Engineer: The target is a glyoxalase/fosfomycin resistance/dioxygenase domain-containing protein from Bacillota, possibly a single domain of it: MILGVHHISFIVSSEKCVEFYKILGFTEFYRKERAYDLIILLEGYGIQLELFVDPRHPKRAEAMDEPLGLRHMAFKVANIECEIERLSNACNLQLDHELQVDKISADWIGERYVFIRDLDGNVVELHE

The starting binder is this nanobody: EVQLVESGGGLVQAGGSLRLSCVASGITVSGRVMAWYRQPPGNERDWVATIGTTEIDYADSVKGRFTVSRDNAKNTLYLQMNSLEPEDTATYYCWDFKDGIWGQGTLVTVSS

In silico complex, binder last:
């Protein structure tokens, strides 16, 4: 019997990108140094993130070259504008990084969402 | 604010030695997981060596020939390269896993 989603696993280029997910509200609970990468496990919102810190991987392809498979994670938020403001301020202050924020739009059923990007260009969706 | 500046590259004959330096500013090299990478002409960056908090690891192709070290007083990471071969020709970069900053690199050319 499947009991739920345990974790989502992906690759990031540096711990600075891991800090972005901590700003989103995740908490680190494990790390391990390997020869060519660093493994960091975060938890929050009932799931875990398994992050491989390895700069050897190419950046995310442009939209026209997007491969088949998973596109992005979407996080439920109470208010998009408030989260954009909080995240932008935290990214600027803590990461010296200007958060890229797309246009706020409506989804297929009229609910509001927005795309942002982590430091490696991975798309993250904030959804009301 | 965080910078890594590589130096010490140059032209060397096969069998020779070079020591590369990576001077850091805005961060402390002490206690950090840091690494050397290299990019051969026309190819992708390859991992060379990692100096971790407790362990040092090397790519198989450089084991026994290259040694990574750090000098905390000078805030500098070193790569000692001995018994150089033409296939070691590349631009060498240091990397800090925490802040994710690359320098400009230093070119090593090994002639036969």
């Amino acid at each position: 019997m499947i009991l739920g989603v345990h974790h989502i696993s992906f690759i990031v280029s540096s711990e600075k990108c891991v800090e972005f997910y901590k700003i989103l509200g995740f908490t680190e609970f494990y790390r391990k140094e390997r020869a060519y990468d660093l493994i960091i496990l975060l938890e929050g919102y009932g799931i875990q993130l398994e992050l491989f810190v390895d700069p050897r991987h190419p950046k995310r392809a442009e939209a026209m070259d997007e491969p088949l498979g998973l596109r992005h994670m979407a996080f439920k938020v109470a208010n998009i504008e408030c989260e954009i403001e909080r995240l932008s301020n935290a990214c600027n202050l803590q990461l010296d990084h200007e958060l890229q924020v797309d246009k706020i739009s409506a989804d297929w059923i009229g609910e509001r969402y927005v795309f942002i990007r982590d430091l490696d260009g991975n798309v993250v969706e904030l959804h009301e | 604010e965080v910078q890594l500046v590589e130096s010490g590259g140059g032209l060397v004959q096969a069998g020779g030695s070079l020591r590369l330096s990576c001077v850091a500013s805005g961060i402390t090299v002490s206690g950090r997981v840091m690494a050397w990478y290299r990019q051969p002409p026309g190819n992708e960056r390859d991992w060379v060596a990692t100096i971790g908090t407790t362990e040092i690891d090397y790519a198989d192709s450089v084991k026994g020939r290259f040694t990574v070290s750090r000098d905390n007083a000078k805030n500098t990471l070193y790569l000692q390269m001995n018994s150089l071969e033409p296939e070691d020709t590349a631009t060498y970069y240091c990397w800090d896993f925490k802040d994710g900053i690359w320098g400009q690199g230093t070119l090593v050319t090994v002639s036969s």

What does the site look like?

Analyst: It spans target residues Ser13 to Lys16, Arg31 to Leu38, and Val53 to Arg56. Binder framework residues Tyr37 and Trp102 rest on target Pro55, and Trp47 on target Ala35 and Tyr36. Numbering is sequential along each chain, not by an antibody scheme. Every structure and outcome here is computed, and none is measured.

Engineer: Take Thr53→Trp + Asp57→Gln + Phe97→Trp + Gly100→Pro. In CDR2, Thr53 hydrogen-bonds to target Glu33 and Asp57 touches Ala35. In CDR3, Phe97 lies against target Asp37, Leu38, Val53 and Pro55, and Gly100 grazes Ser14.

Analyst: Predicted affinity falls steeply, and no reliable pose emerges. Added bulk and a rigid proline may disrupt the loops, but no single substitution can be blamed.

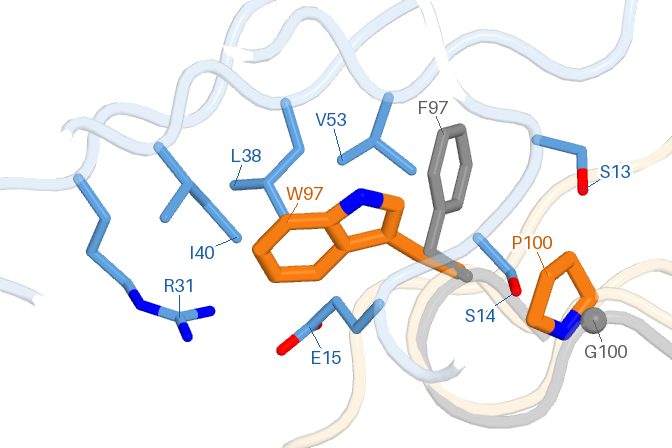
Phe97→Trp and Gly100→Pro overlaid on the starting pose near target Ser14, Leu38 and Val53, with old side chains gray, new ones orange and target residues blue. Only one of the repeated predictions is pictured each time, with dashes for its possible hydrogen bonds; only those that persist from model to model count as bonds in the text.

Engineer: What about Lys98→Asn? This CDR3 lysine leans on target Glu15 and makes a backbone hydrogen bond with Lys16.

Analyst: It comes out behind in the prediction. Asn98 bonds to the backbones of both residues but no longer packs against Glu15. Losing a long, positive side chain beside that acid may contribute.

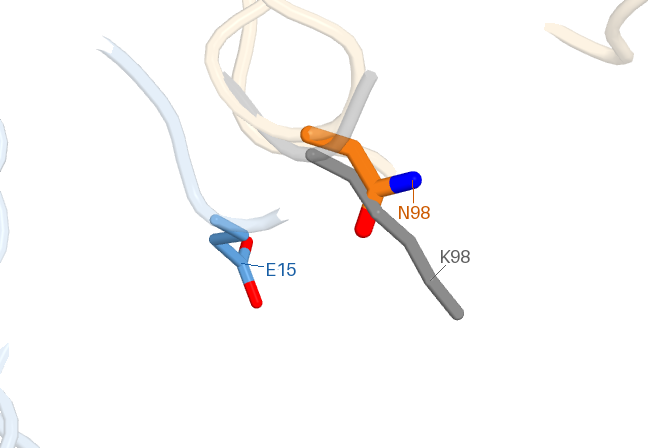
Lys98→Asn beside target Glu15.

Engineer: And Val33→Lys + Phe97→Tyr? Val33, in CDR1, touches target Glu33. Phe97 has its patch around target Val53, plus a backbone bond to Glu15.

Analyst: The mutant is predicted to bind more tightly and becomes the running best. Lys33 packs against target Glu33 and Leu38 and hydrogen-bonds to the backbones of Arg34 and Asp37. Tyr97 keeps the Glu15 bond and shifts to target Tyr36, bonding to its backbone. Both new side chains carry donors that probably suit this loop's exposed carbonyls, though their shares cannot be separated.

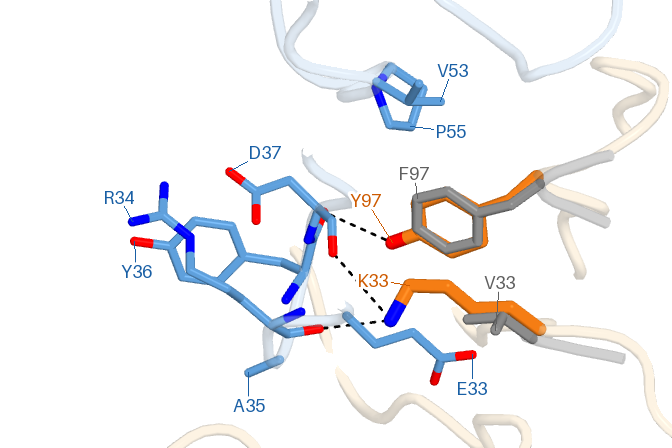
Val33→Lys and Phe97→Tyr along target Glu33 to Asp37.

Engineer: How does Gly52→Pro + Lys98→Asp fare? Gly52, in CDR2, only brushes target Glu33, while Lys98 lies along Glu15.

Analyst: It underperforms badly in silico, with no dependable pose. Proline could distort CDR2, and aspartate could repel target Glu15.

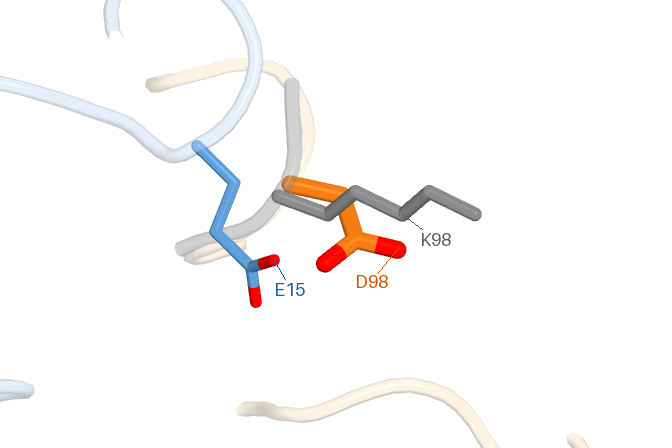
Lys98→Asp with target Glu15.

Engineer: Consider Thr53→Trp alone. The threonine holds target Glu33 through both backbone and side chain.

Analyst: Predicted affinity falls. Trp53 packs against target Glu33 and Leu38, but both hydrogen bonds vanish, and binder Lys98 slips off Glu15. The added surface apparently does not repay leaving Glu33 without those bonds.

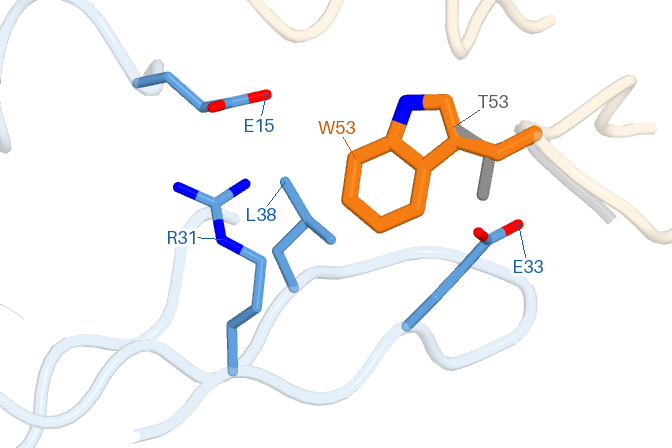
Thr53→Trp among target Arg31, Glu33 and Leu38.

Engineer: What does Gly100→Glu do? The glycine hardly reaches target Ser14.

Analyst: The mutant is predicted to bind far more weakly and has no trustworthy pose. So faint a contact cannot explain that. CDR3 may need glycine's flexibility here, or lack room for a side chain.

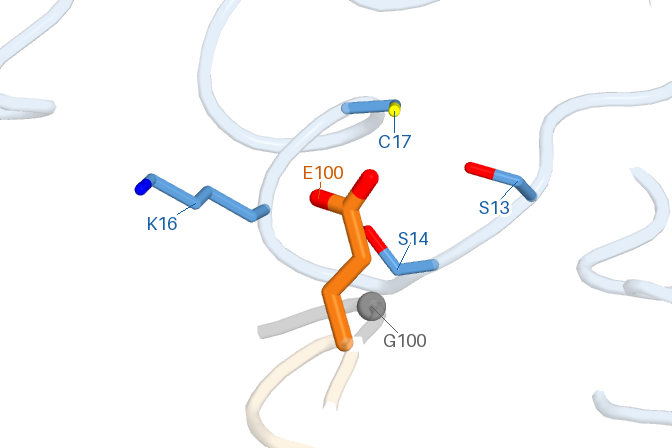
Gly100→Glu near target Ser13, Ser14 and Lys16.

Engineer: Take Thr50→Ile + Thr53→Ile + Asp57→Gly + Tyr97→Leu. In CDR2, Thr50 bonds to the backbone of target Ala35, Thr53 bonds to Glu33, and Asp57 touches Ala35. Tyr97 bonds to and rests on target Tyr36.

Analyst: This comes out behind in the prediction. Ile50 packs against target Ala35 and Tyr36, Ile53 keeps only its backbone bond, and Gly57 scarcely reaches Ala35. Leu97 moves to target Glu15, Leu38 and Val53. Giving up three hydroxyls for hydrocarbon probably suits this polar surface poorly.

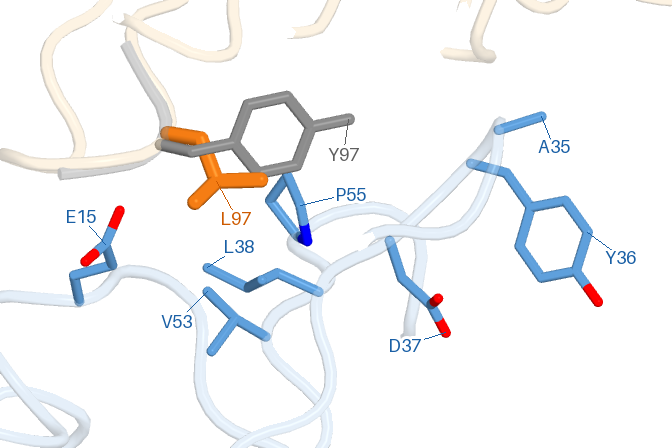
Tyr97→Leu with target Tyr36, Leu38 and Val53.

Engineer: And Tyr97→Trp + Lys98→Glu? These sit against target Tyr36 and Glu15, respectively.

Analyst: Predicted affinity drops sharply. Trp97 covers target Tyr36, Asp37, Val53 and Pro55 but lacks the Tyr36 bond, and Glu98 keeps only the backbone bond to Lys16. Binder Trp47 gains a bond to Ala35, while Thr53 loosens on Glu33. Charge repulsion and an oversized ring are both plausible causes.

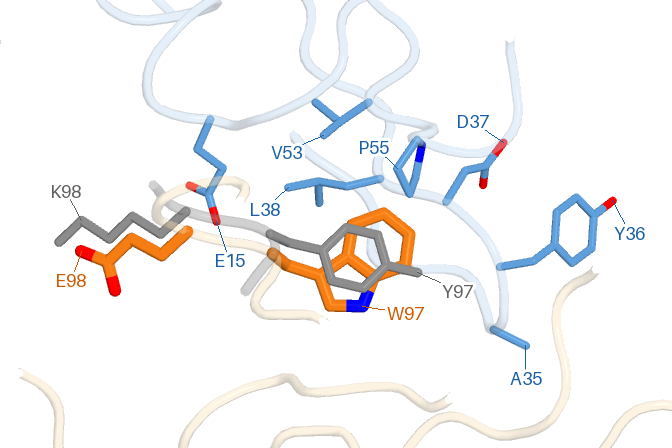
Tyr97→Trp and Lys98→Glu with target Glu15, Tyr36 and Pro55.

Engineer: What about Trp95→Phe? This CDR3 tryptophan now touches target Ser13 and Pro55.

Analyst: It outperforms the running best in silico and replaces it. Phe95 keeps only the Pro55 contact, so the contacts do not explain the gain. Perhaps the smaller ring fits more easily while still offering the proline an aromatic face.

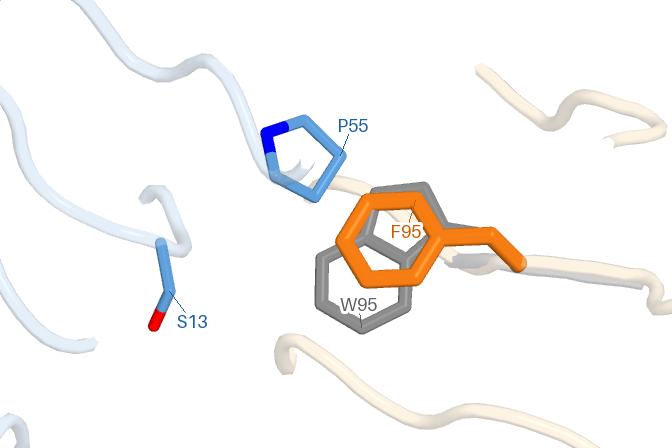
Trp95→Phe with target Ser13 and Pro55.

Engineer: Consider Thr53→Lys + Asp57→Leu + Phe95→Trp + Gly100→Leu. In order, they touch target Glu33, Ala35, Pro55 and, faintly, Ser13 and Ser14.

Analyst: The mutant comes out far behind in the prediction, without a settled pose. It restores the less favored tryptophan and again replaces Gly100, though the CDR2 substitutions may also contribute.

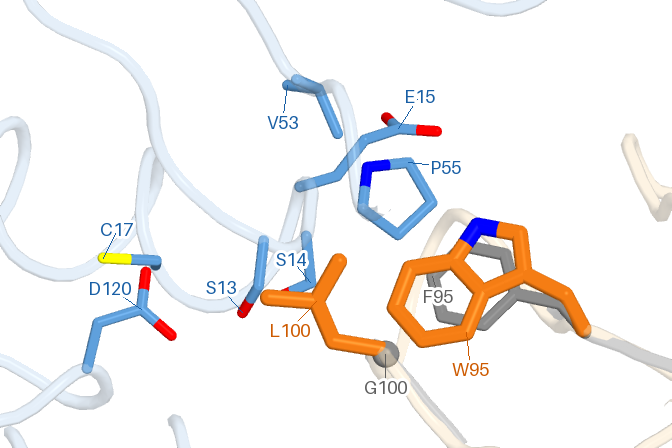
Phe95→Trp and Gly100→Leu overlaid on the earlier pose near target Ser13, Ser14 and Pro55.

Engineer: How about Asp99→Phe + Gly100→Asp? Both CDR3 residues skim target Ser14, with Asp99 also near Lys16 and Gly100 near Ser13.

Analyst: Predicted affinity plunges, and the pose is uncertain. Every mutant lacking Gly100 has behaved this way, which suggests the loop depends on it. The effect of Phe99 is not separable.

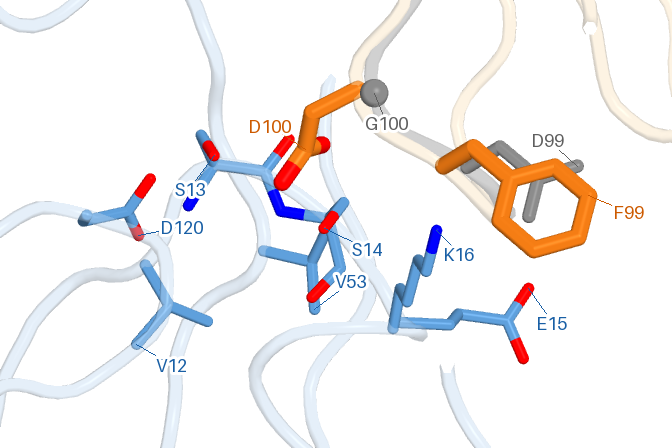
Asp99→Phe and Gly100→Asp overlaid on the earlier pose near target Ser13, Ser14 and Lys16.

Engineer: Take Gly31→Asp + Thr50→Ala + Thr53→Trp + Glu55→Gly. Gly31 in CDR1 and Glu55 in CDR2 have no lasting target contact. Thr50 bonds to target Ala35, and Thr53 to Glu33.

Analyst: Predicted affinity rises, and all four carry forward in the running best. Trp53 spreads over target Arg31, Glu33 and Leu38, keeping a backbone bond to Glu33. Binder Thr54 now bonds to Glu33 through backbone and side chain. Ala50 barely reaches target Ala35, but binder Lys33 picks up that backbone bond. Asp31 and Gly55 stay out of contact.

Engineer: Why does tryptophan fare differently from before?

Analyst: Probably because Thr54 now supplies the bonds Thr53 made. Gly55 might let the loop rearrange, but no mutant isolates that.

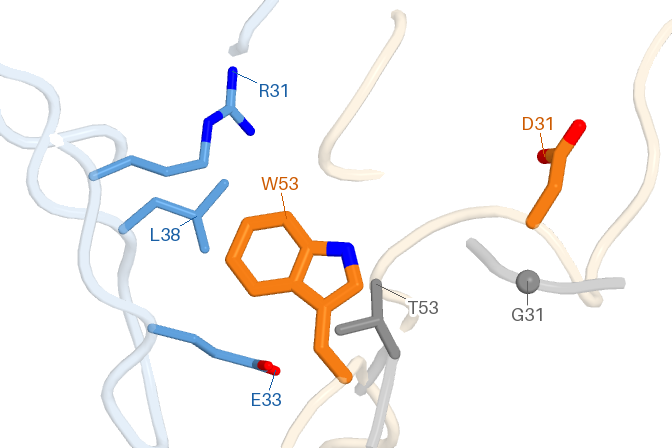
Thr53→Trp and Gly31→Asp, with target Arg31, Glu33 and Leu38.

Engineer: And Gly52→Gln + Thr54→Ile? Gly52 grazes target Glu33, which Thr54 hydrogen-bonds to.

Analyst: It is predicted to bind much more weakly. Gln52 packs against Glu33, but Ile54 loses steady contact, and binder Trp53 leaves target Arg31 and Leu38. The missing hydroxyl, crowding at position 52, or both probably displace CDR2.

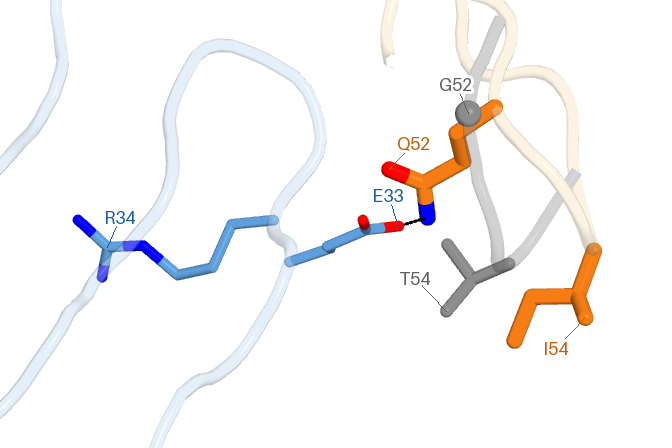
Gly52→Gln and Thr54→Ile near target Glu33 and Arg34.

Engineer: What happens with Lys33→Leu + Phe95→Met? Lys33 now forms a salt bridge with target Glu33 and bonds to the backbones of Arg34 and Ala35. Phe95 rests on target Pro55.

Analyst: The mutant underperforms heavily in silico, with no convincing pose. Leucine cannot make those polar contacts, and methionine offers the proline no ring. Either loss could matter.

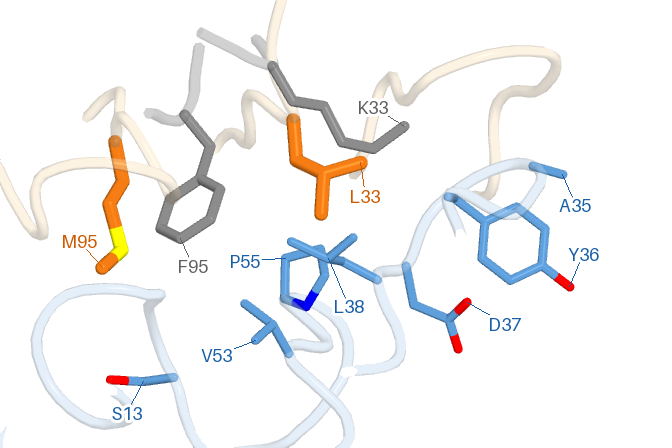
Lys33→Leu and Phe95→Met with target Ala35, Leu38 and Pro55.

Engineer: Consider Gly52→Ile + Lys98→Arg, beside target Glu33 and Glu15, respectively.

Analyst: Predicted affinity falls a long way. Arg98 preserves the lysine's contacts. Ile52 presses on Glu33, while binder Trp53 again leaves target Arg31 and Leu38, and Thr54 loses its backbone bond. That pattern points toward crowding at position 52.

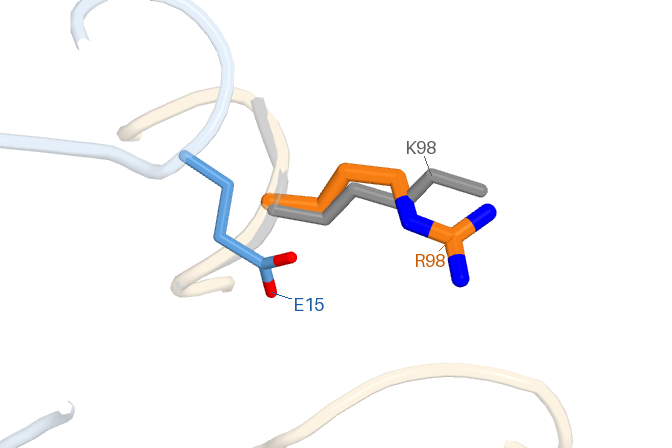
Lys98→Arg next to target Glu15.

Engineer: What about Lys33→Arg + Tyr97→Met? Lys33 grips the stretch from target Glu33 to Ala35 and touches Leu38. Tyr97 lies on target Tyr36 and Pro55.

Analyst: It comes out well behind in the prediction. Arg33 keeps the salt bridge and backbone bonds but loses Leu38. Met97 abandons Tyr36 and Pro55 for target Leu38 and Val53, and binder Trp53 leaves Arg31. The missing ring is the likelier cause, since arginine retains most of lysine's contacts.

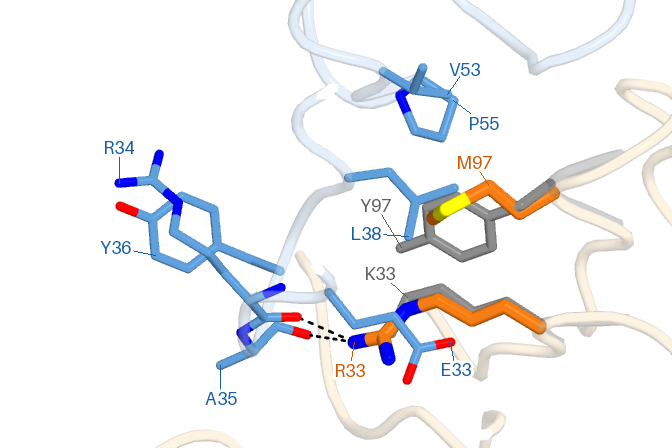
Lys33→Arg and Tyr97→Met with target Glu33, Tyr36 and Val53.

Engineer: And Lys33→Arg + Lys98→Ile? The first lysine pairs with target Glu33, and the second runs along Glu15 and Lys16.

Analyst: Predicted affinity is about level, so the running best stays. Arg33 keeps the salt bridge and bonds to the backbones of target Arg34, Ala35 and Asp37. Ile98 retains only the Lys16 backbone bond, and binder Tyr97 shifts its packing from Tyr36 toward Leu38 and Val53. Arginine seems acceptable, and a positive charge at 98 is not essential in this combination.

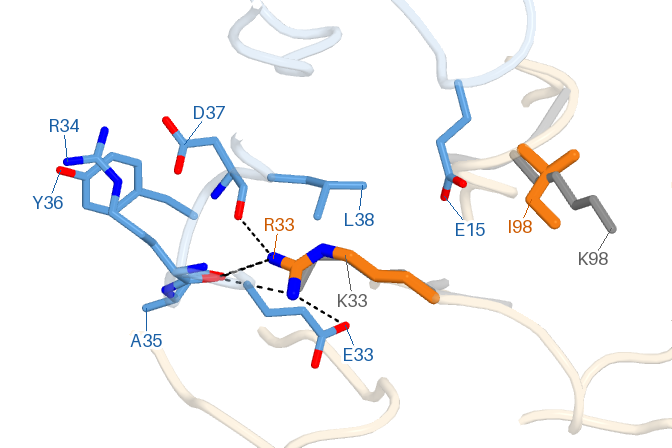
Lys33→Arg and Lys98→Ile with target Glu15, Glu33 and Asp37.

Engineer: How does Tyr97→Ser do? The tyrosine touches target Tyr36 and Pro55 and bonds to the backbones of Glu15 and Tyr36.

Analyst: It is predicted to bind far more weakly, and no firm pose remains. Serine has a hydroxyl but presumably lacks the reach and bulk to fill this space.

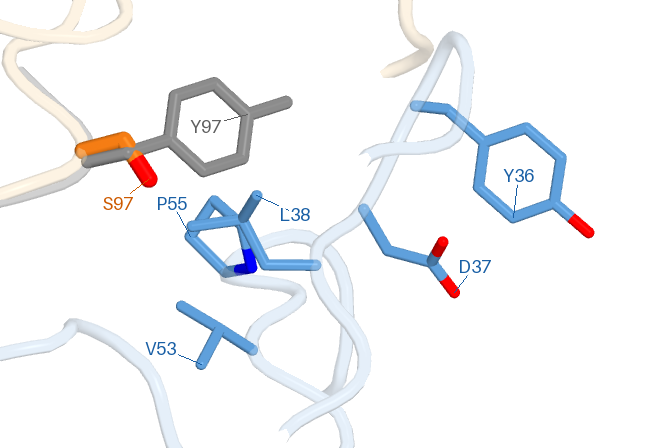
Tyr97→Ser among target Tyr36, Leu38, Val53 and Pro55.

Engineer: Take Tyr97→Phe + Asp99→Glu. Tyr97 bonds to target Tyr36, and Asp99 only brushes Ser14 and Lys16.

Analyst: The mutant roughly ties in the prediction and is not kept. Phe97 loses the Tyr36 bond and settles against target Asp37, Leu38, Val53 and Pro55. The longer Glu99 forms a salt bridge with target Lys16, while binder Lys98 loses its backbone bond to Glu15. Gains and losses may cancel, and the ring appears to matter more than its hydroxyl.

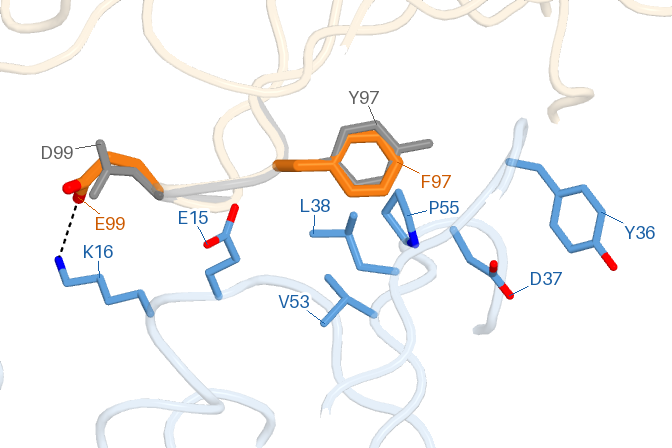
Tyr97→Phe and Asp99→Glu with target Lys16, Tyr36 and Val53.

Engineer: Which design is best overall?

Analyst: The one carrying Gly31→Asp + Val33→Lys + Thr50→Ala + Thr53→Trp + Glu55→Gly + Trp95→Phe + Phe97→Tyr. It has a confidently modelled interface and is predicted to bind far more tightly than the start.

Its sequence is: EVQLVESGGGLVQAGGSLRLSCVASGITVSDRKMAWYRQPPGNERDWVAAIGWTGIDYADSVKGRFTVSRDNAKNTLYLQMNSLEPEDTATYYCFDYKDGIWGQGTLVTVSS

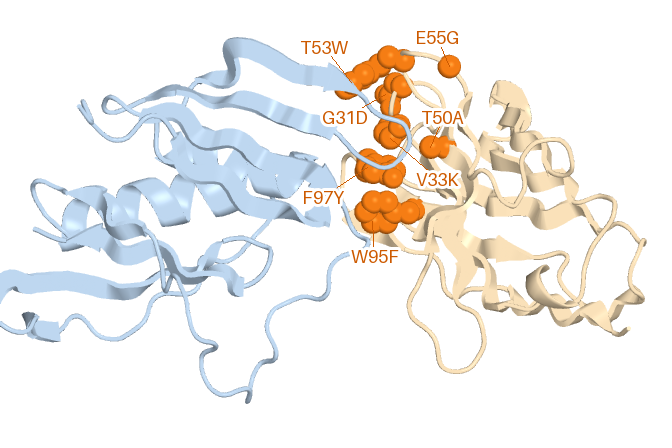
The whole final complex, with the target pale blue, the binder pale orange and side chains that differ from the start as orange spheres.

Engineer: What does this target want from a binder?

Analyst: The predictions favor a long, positive side chain at binder position 33, pairing with target Glu33 and the loop backbone beyond it. They also favor a CDR2 threonine bonding to Glu33. With Thr54 in that role, Trp53 can cover target Arg31 and Leu38.

Target Pro55 is best met by aromatic rings: binder Tyr37, Trp102, Phe95 and Tyr97, with phenylalanine a plausible alternative at 97. Binder Trp47 and Asp57 rest on target Ala35, though Trp47, like Tyr37 and Trp102, is never varied. The backbone of binder residues 97 and 98 pairs with target Glu15 and Lys16, and lysine at 98 is unsurpassed.

The predictions argue against replacing Gly100 or removing the ring at 97. From combined substitutions only, they also discourage a side chain at 52, an acid at 98, and hydrophobic replacements for Lys33 or Thr54.